Engineer: The target is the protein component of ribonuclease P from Chitinophagaceae: MDTTKRYCFKKNEKIKSRKAIEHLFKSGNQFSNFPFKILWSLNETTPSCLQTGFAVSSKHFKKAVERNRIKRLMREAYRLQKNELKNQLIKNNKQLSVFFIYIGNELPKYNFIFEKTGNVLKRLLKILNDQQLNENN

The starting design is a 63-residue minibinder: DEEEDEEEYEEEEKFLIMLIEYFRKKIKSASKKQRKNLIELIYVLKDMLDDVEESIKKAKKKN

Predicted complex (target, then binder):
Amino acid sequence: MDTTKRYCFKKNEKIKSRKAIEHLFKSGNQFSNFPFKILWSLNETTPSCLQTGFAVSSKHFKKAVERNRIKRLMREAYRLQKNELKNQLIKNNKQLSVFFIYIGNELPKYNFIFEKTGNVLKRLLKILNDQQLNENN
Amino acid sequence: DEEEDEEEYEEEEKFLIMLIEYFRKKIKSASKKQRKNLIELIYVLKDMLDDVEESIKKAKKKN
Repeated sequence: MDTTKRYCFKKNEKIKSRKAIEHLFKSGNQFSNFPFKILWSLNETTPSCLQTGFAVSSKHFKKAVERNRIKRLMREAYRLQKNELKNQLIKNNKQLSVFFIYIGNELPKYNFIFEKTGNVLKRLLKILNDQQLNENN
Repeated sequence: DEEEDEEEYEEEEKFLIMLIEYFRKKIKSASKKQRKNLIELIYVLKDMLDDVEESIKKAKKKN
């Protein structure tokens, strides 16, 4: 009757688990789409969900206020574009964890972040769809 | 949109501190390539820790 986990409700869409973070870094599932380095992990788990994390390397931005500004841009761009990927995960009974790491060395403009976030999400959709095509062959 | 949970943030903080120390210890026995990757990870974890500590400060001001 009562589930111990709600379906990816807003506050629990964050990656919190030590095991999940270690898995993302150890799995080798990563790609780069400048200005982002993307770590991802795909699991067959119910309920389906999309969990995301956002970070800015402290290597280029020592001030937290600058890193927080960049993360806010990333979160908003993600929020506006995530729905197609989320819906596909639900349809396929999959869980995807994604970590967006900003590796640029300049404070970005929002339009740049919006475009690049969209490109990342399209690439993740392709990865998901390619796995479905292989399973159907 | 919901109430902040100071206890959850404090648990996340302890986890991140422990994970940073765990990876710092692994650096001592790592190859040059592995060491660079671990250092990069630690920079990311420090950014995440800053976020959690700010959330704890906001939760404490609510009280």

How does it sit?

Analyst: Every structure and change in binding here is computed, not measured. On the binder's first helix, Glu8 forms a salt bridge with target Lys16, Phe15 rests against target Ser17, Arg18 and Ile21, and Leu19 meets target Arg18 and Glu22. Binder Lys26 lies near the target's own Lys26, a like charge.

On the second helix, Leu41, Val44 and Met48 cover a hydrophobic patch of target Phe25, Phe99 and Ile101. Around them, binder Glu40, Asp47, Asp50 and Asp51 pair with the target's Lys37, Arg67 and Lys71. This design is our reference until a candidate outranks it.

Engineer: What does the substitution of binder Glu3 to Gln do?

Analyst: Glu3, early in the first helix, has no lasting contact with the target. The candidate ranks about the same and is not kept. Glutamine finds no steady partner either.

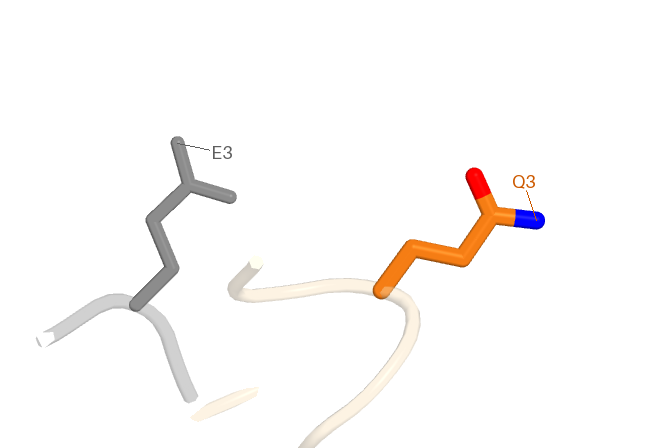
Glu3 to Gln, with the old side chain gray and the new one orange; target residues, blue in close-ups, are too distant to appear. In every panel, a dashed line is a polar contact in that particular model; a bond that most other predictions lack is treated as absent in the text.

Engineer: And Asp1 to Val with Glu40 to Tyr?

Analyst: Asp1, at the binder's tip, grazes target Lys10, while Glu40 pairs with target Lys37. Predicted binding is weaker. No reliable pose emerges, and the two effects cannot be separated.

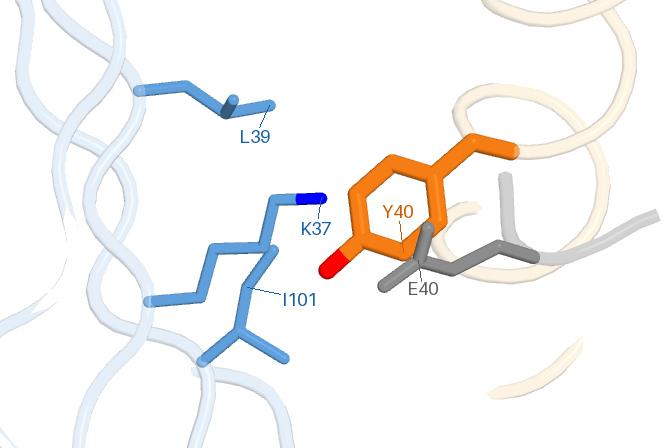
Glu40 to Tyr, beside target Lys37, Leu39 and Ile101.

Engineer: What about Tyr43 to Asn?

Analyst: Tyr43, on the second helix, lies against target loop residues Ser58 and Lys59. The modelled interaction gets weaker. The new placement is uncertain, but a small amide probably cannot replace the ring's broad surface.

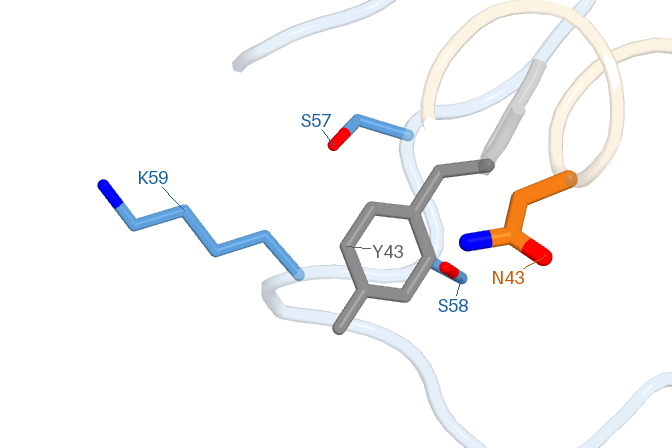
Tyr43 to Asn, with target Ser57, Ser58 and Lys59.

Engineer: How does Asp47 to Leu fare?

Analyst: Asp47 hydrogen-bonds to the backbone of target Val56, sits against Val56 and Arg67, and forms salt bridges with target Arg67 and Lys71. The candidate ranks worse. It has no dependable pose, though leucine's inability to make those polar bonds is a plausible cause.

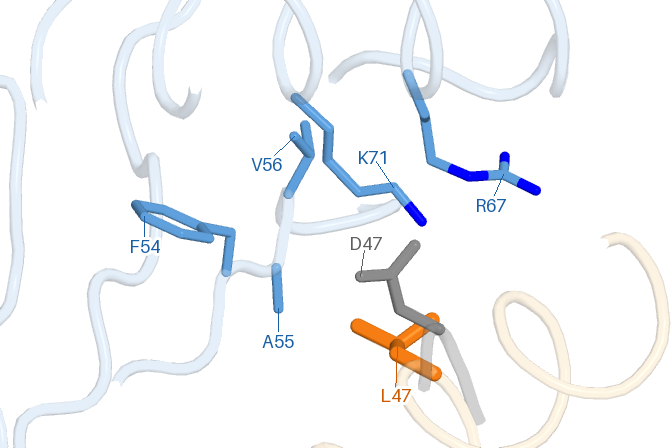
Asp47 to Leu, near target Val56, Arg67 and Lys71.

Engineer: Suppose Asp47 to Met comes with Asp50 to Trp.

Analyst: Both aspartates pair with target Arg67, and Asp47 also with target Lys71. The predicted effect is negative. The geometry is unresolved; removing two acids beside these basic residues may be costly, but neither substitution is isolated.

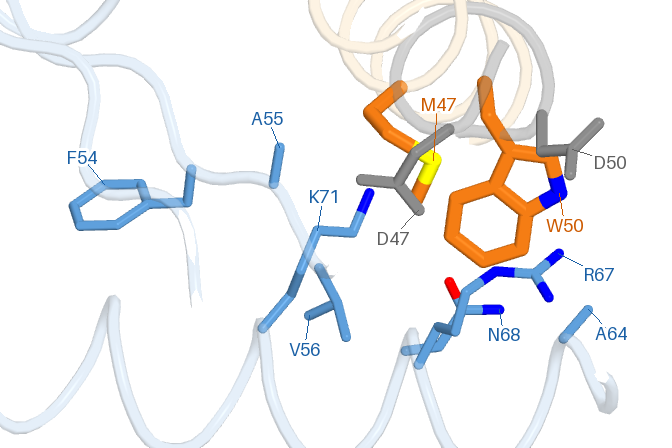
Asp47 to Met and Asp50 to Trp, with target Val56, Arg67, Asn68 and Lys71.

Engineer: What happens with Phe23 to Trp?

Analyst: Phe23, on the first helix, only brushes target Glu22. Predicted binding is essentially unchanged, so the reference stays. The larger ring leans on target Lys26, which shows that an added contact need not bring a gain.

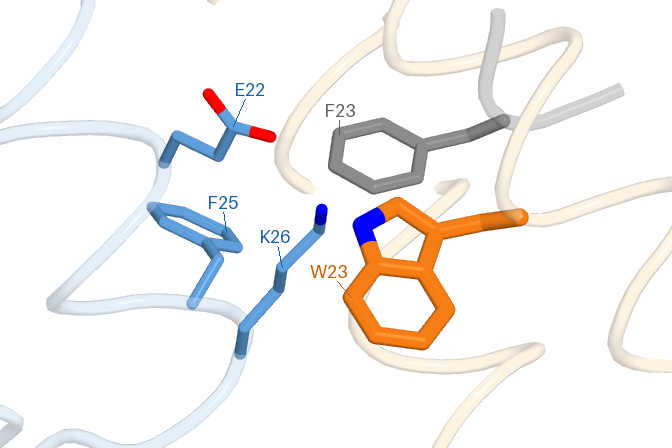
Phe23 to Trp, beside target Glu22, Phe25 and Lys26.

Engineer: And Glu40 to Arg?

Analyst: This reverses the charge that pairs with target Lys37. The modelled interaction gets weaker. There is no trustworthy pose, but a positive side chain would probably be repelled by that lysine.

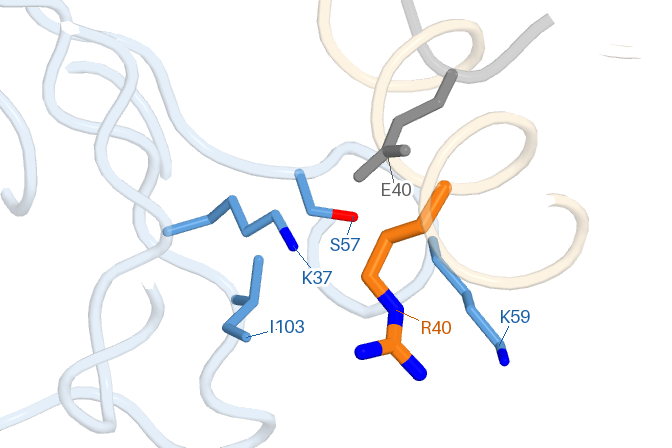
Glu40 to Arg, with target Lys37, Lys59 and Ile103.

Engineer: What about Glu3 to Asp with Glu40 to His?

Analyst: Glu3 has no steady partner, and Glu40 has its bridge to target Lys37. This candidate ranks worse, and its placement is unclear. Position 40 is the likelier cause, since histidine may lose the bridge without offering a good fit in return, but the pair cannot prove that.

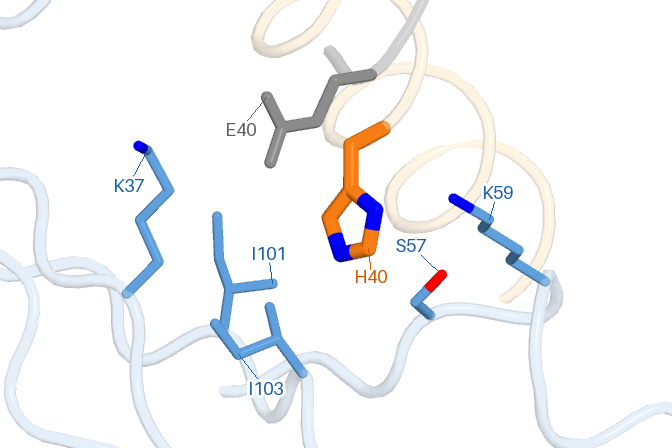
Glu40 to His, near target Lys37, Ile101 and Ile103.

Engineer: How about Glu12 to Gly with Asp47 to Trp?

Analyst: Glu12, on the first helix, skims target Lys14, while Asp47 holds target Val56, Arg67 and Lys71. The predicted effect is roughly neutral, and neither substitution is kept.

The binder shifts, with Trp47 against target Ser57 and Ile101 and Gly12 just reaching target Arg18. Binder Phe23 meets target Lys26, Asp51 replaces Asp50 in bridging to target Arg67, and Tyr43 leaves target Ser58 and Lys59. The new contacts may offset the lost ones.

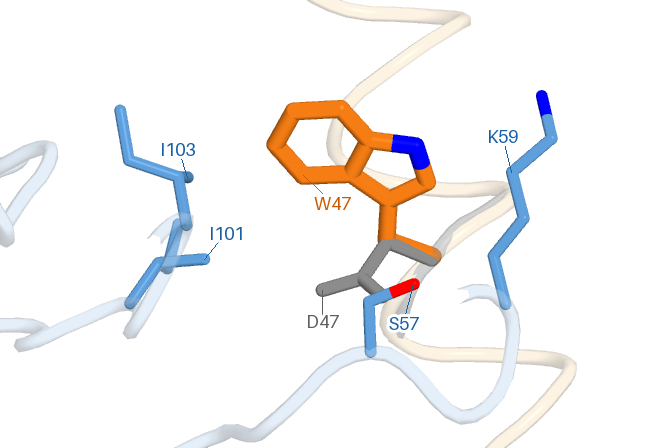
Asp47 to Trp, with the old binder laid onto the new pose near target Ser57, Lys59, Ile101 and Ile103.

Engineer: What comes of Glu2 to Lys with Met48 to Phe?

Analyst: Glu2 makes no stable contact, and Met48 rests on target Phe99. Predicted binding is weaker, with no convincing pose. A rigid ring may fit less well than flexible methionine, although the charge reversal could also matter against so basic a target.

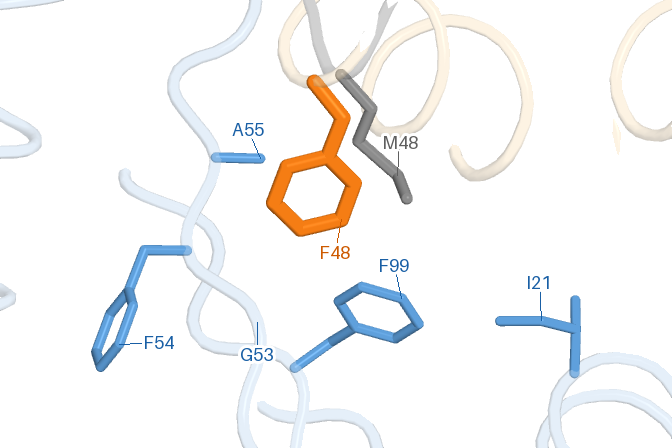
Met48 to Phe, among target Ile21, Ala55 and Phe99.

Engineer: And Asp47 to His by itself?

Analyst: Again the old acid links to the backbone of target Val56 and to target Arg67 and Lys71. The predicted effect is negative. Histidine's contacts are uncertain, but a mostly neutral ring presumably gives up the salt bridges without enough compensation.

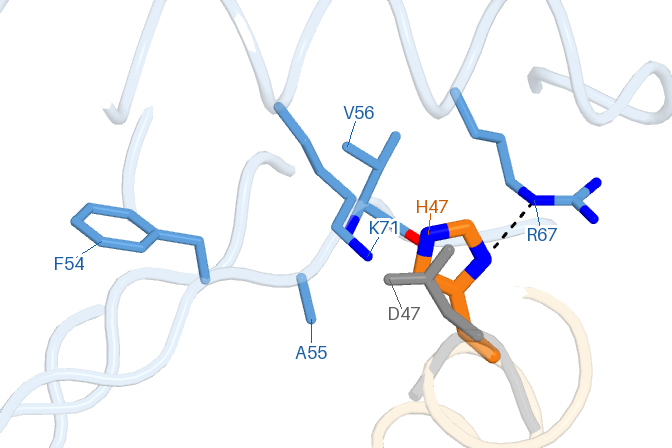
Asp47 to His, beside target Val56, Arg67 and Lys71.

Engineer: What do Phe15 to Tyr and Met48 to Asn do together?

Analyst: Phe15 covers target Ser17, Arg18 and Ile21, and Met48 touches target Phe99. The modelled interaction gets weaker, and the binder cannot be placed reliably. Both substitutions add polarity at packing sites, so either could be responsible.

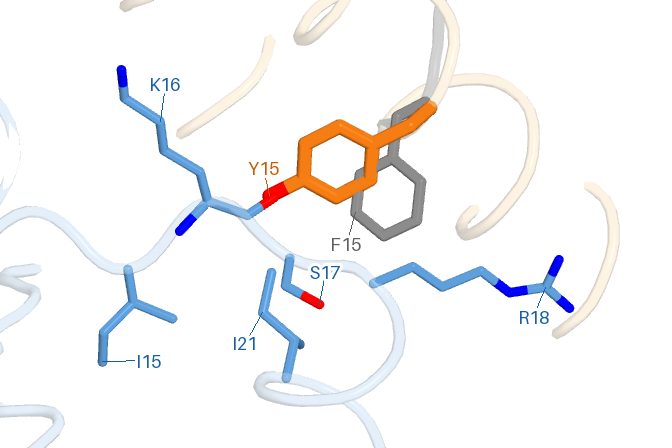
Phe15 to Tyr, with the variant laid onto the earlier pose near target Ser17, Arg18 and Ile21.

Engineer: How about Asp1 to Arg with Asp47 to Tyr?

Analyst: Asp1 lightly contacts target Lys10, and Asp47 engages target Val56, Arg67 and Lys71. The candidate ranks worse. Its pose is unsettled, so lost attraction to the target's positive charges is only a possible explanation.

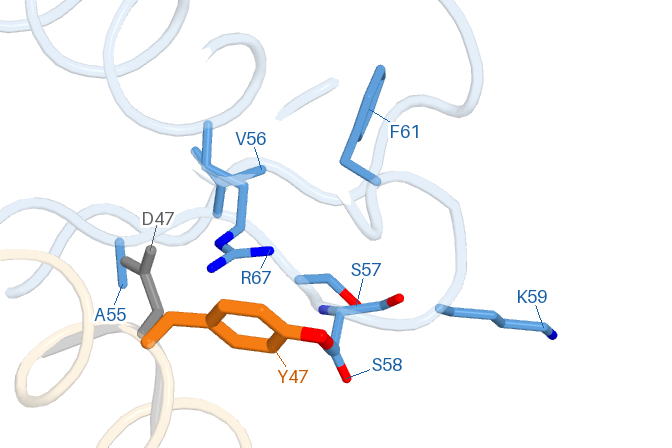
Asp47 to Tyr, with target Val56, Ser57, Phe61 and Arg67.

Engineer: What does Leu41 to Val do?

Analyst: Leu41 sits against target Phe25. Predicted binding hardly moves, and the starting design remains the reference. A shorter hydrophobic side chain seems tolerated, though there is no firm pose to show how.

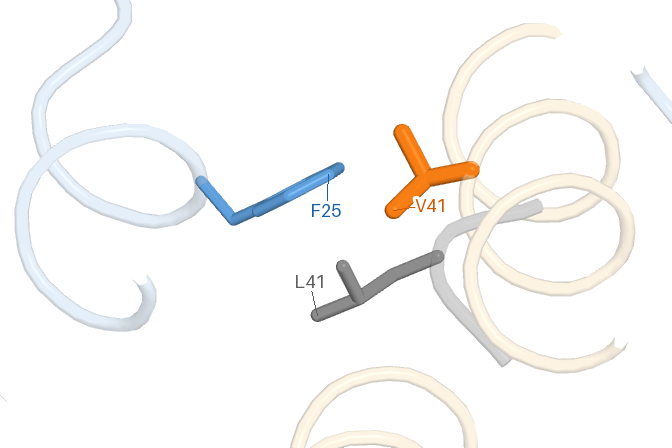
Leu41 to Val, beside target Phe25.

Engineer: And Tyr22 to Glu?

Analyst: Binder Tyr22, on the first helix, makes only glancing contact with target Arg18 and Glu22. The candidate ranks far better and becomes the reference.

The new glutamate forms a salt bridge with target Lys26, despite lying near the like charge of target Glu22. Binder Phe23 now also rests on that lysine, and binder Tyr43 gains a backbone-to-backbone hydrogen bond with target Ser58. Trading a little-used ring for a complementary charge probably helps seat both helices.

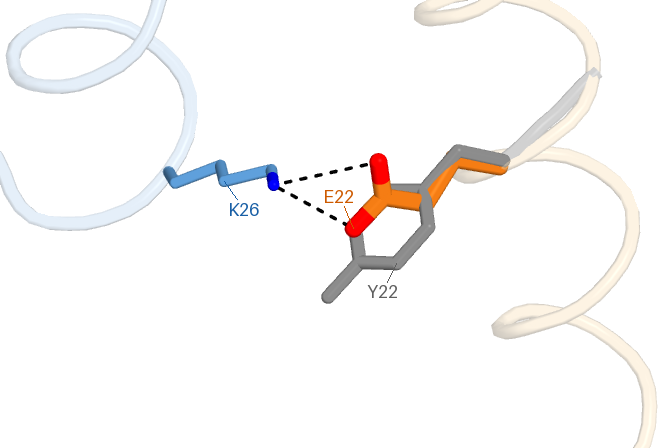
Tyr22 to Glu, with the old binder laid onto the new pose beside target Lys26.

Engineer: From there, what about Glu12 to Met with Glu40 to Ile?

Analyst: In this reference, Glu12 grazes target Arg18 and Glu40 still pairs with target Lys37. Predicted binding is stronger, and both substitutions carry forward.

Met12 lies against target Arg18 and Ile21, and Ile40 against target Lys37, while Tyr43 loses its backbone hydrogen bond. Arginine and lysine have hydrocarbon stems that may suit these nonpolar neighbours. Neither substitution can take the credit alone, but the salt bridge at position 40 is evidently dispensable here.

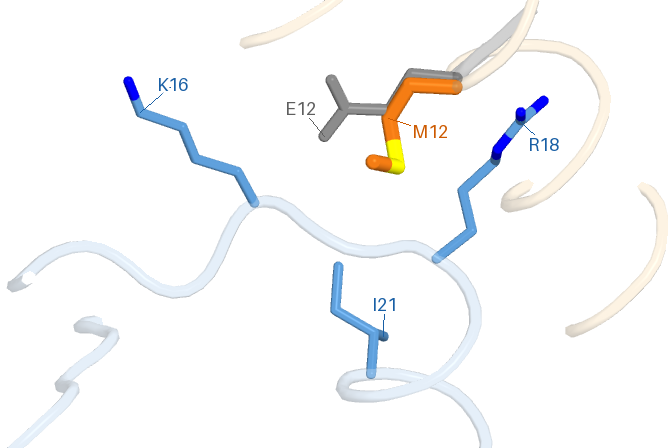
Glu12 to Met, with target Lys16, Arg18 and Ile21.

Engineer: What happens with Leu41 to Tyr and Val44 to Ala?

Analyst: Leu41 now touches target Phe25 and Leu39, and Val44 touches target Phe25 and Ile101. The modelled interaction gets stronger, so this candidate becomes the reference.

Tyr41 keeps leucine's partners and adds target Ile101, which Ala44 also contacts. Elsewhere, binder Ile40 reaches target Ile103, Tyr43 reaches target Ser57, and Met48 reaches target Ala55. Positions 41 and 44 are about one helical turn apart, so alanine may make room for the ring, though their separate contributions are unknown.

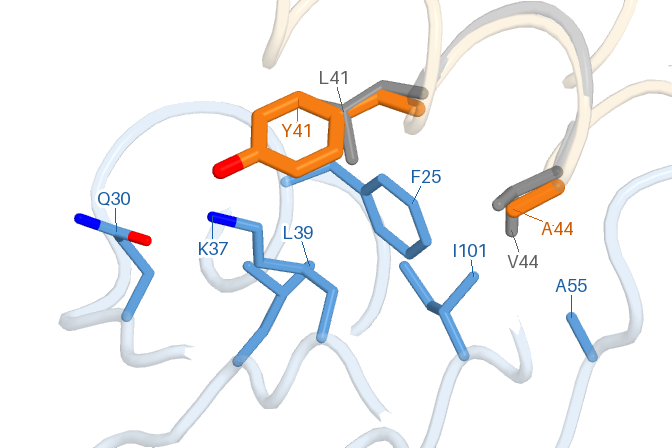
Leu41 to Tyr and Val44 to Ala, among target Phe25, Leu39, Ala55 and Ile101.

Engineer: Which design is best overall?

Analyst: This one, which ranks far better than the start and has a confidently predicted interface. It carries Glu12 to Met, Tyr22 to Glu, Glu40 to Ile, Leu41 to Tyr and Val44 to Ala: DEEEDEEEYEEMEKFLIMLIEEFRKKIKSASKKQRKNLIIYIYALKDMLDDVEESIKKAKKKN

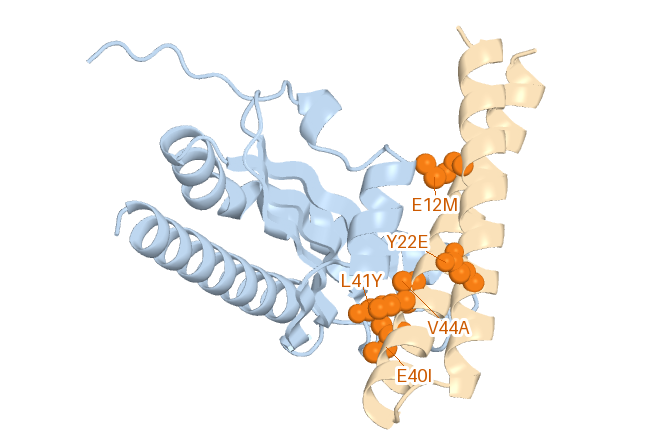
The whole final complex, with the target pale blue, the binder pale orange and side chains that differ from the start as orange spheres.

Engineer: So what does this target want from a binder?

Analyst: The predictions favor a hydrophobic centre flanked by acids. Binder Tyr41, Ala44, Leu45 and Met48 cover the patch around target Phe25, Phe99 and Ile101, with a ring at 41 and a small residue at 44 favored as a pair. Binder Met12 and Phe15 supply nonpolar surface for target Arg18 and Ile21, Phe23 does so for target Phe25 and Lys26, and Tyr43 lays a ring against target Ser57 and Lys59. Target Lys37 accepts packing from binder Ile40 and a hydrogen bond with binder Asn37.

Acids are favored at binder position 22, facing target Lys26, and are retained at 47, 50 and 51, facing target Arg67 and Lys71.

The predictions argue against arginine at binder position 40, asparagine at 43, and leucine or histidine at 47; tryptophan at 47 only breaks even, alongside another substitution and in a shifted pose. Tyrosine or histidine at 40, tyrosine at 15, and phenylalanine or asparagine at 48 also look unfavorable, but less certainly, since each appears only in a pair.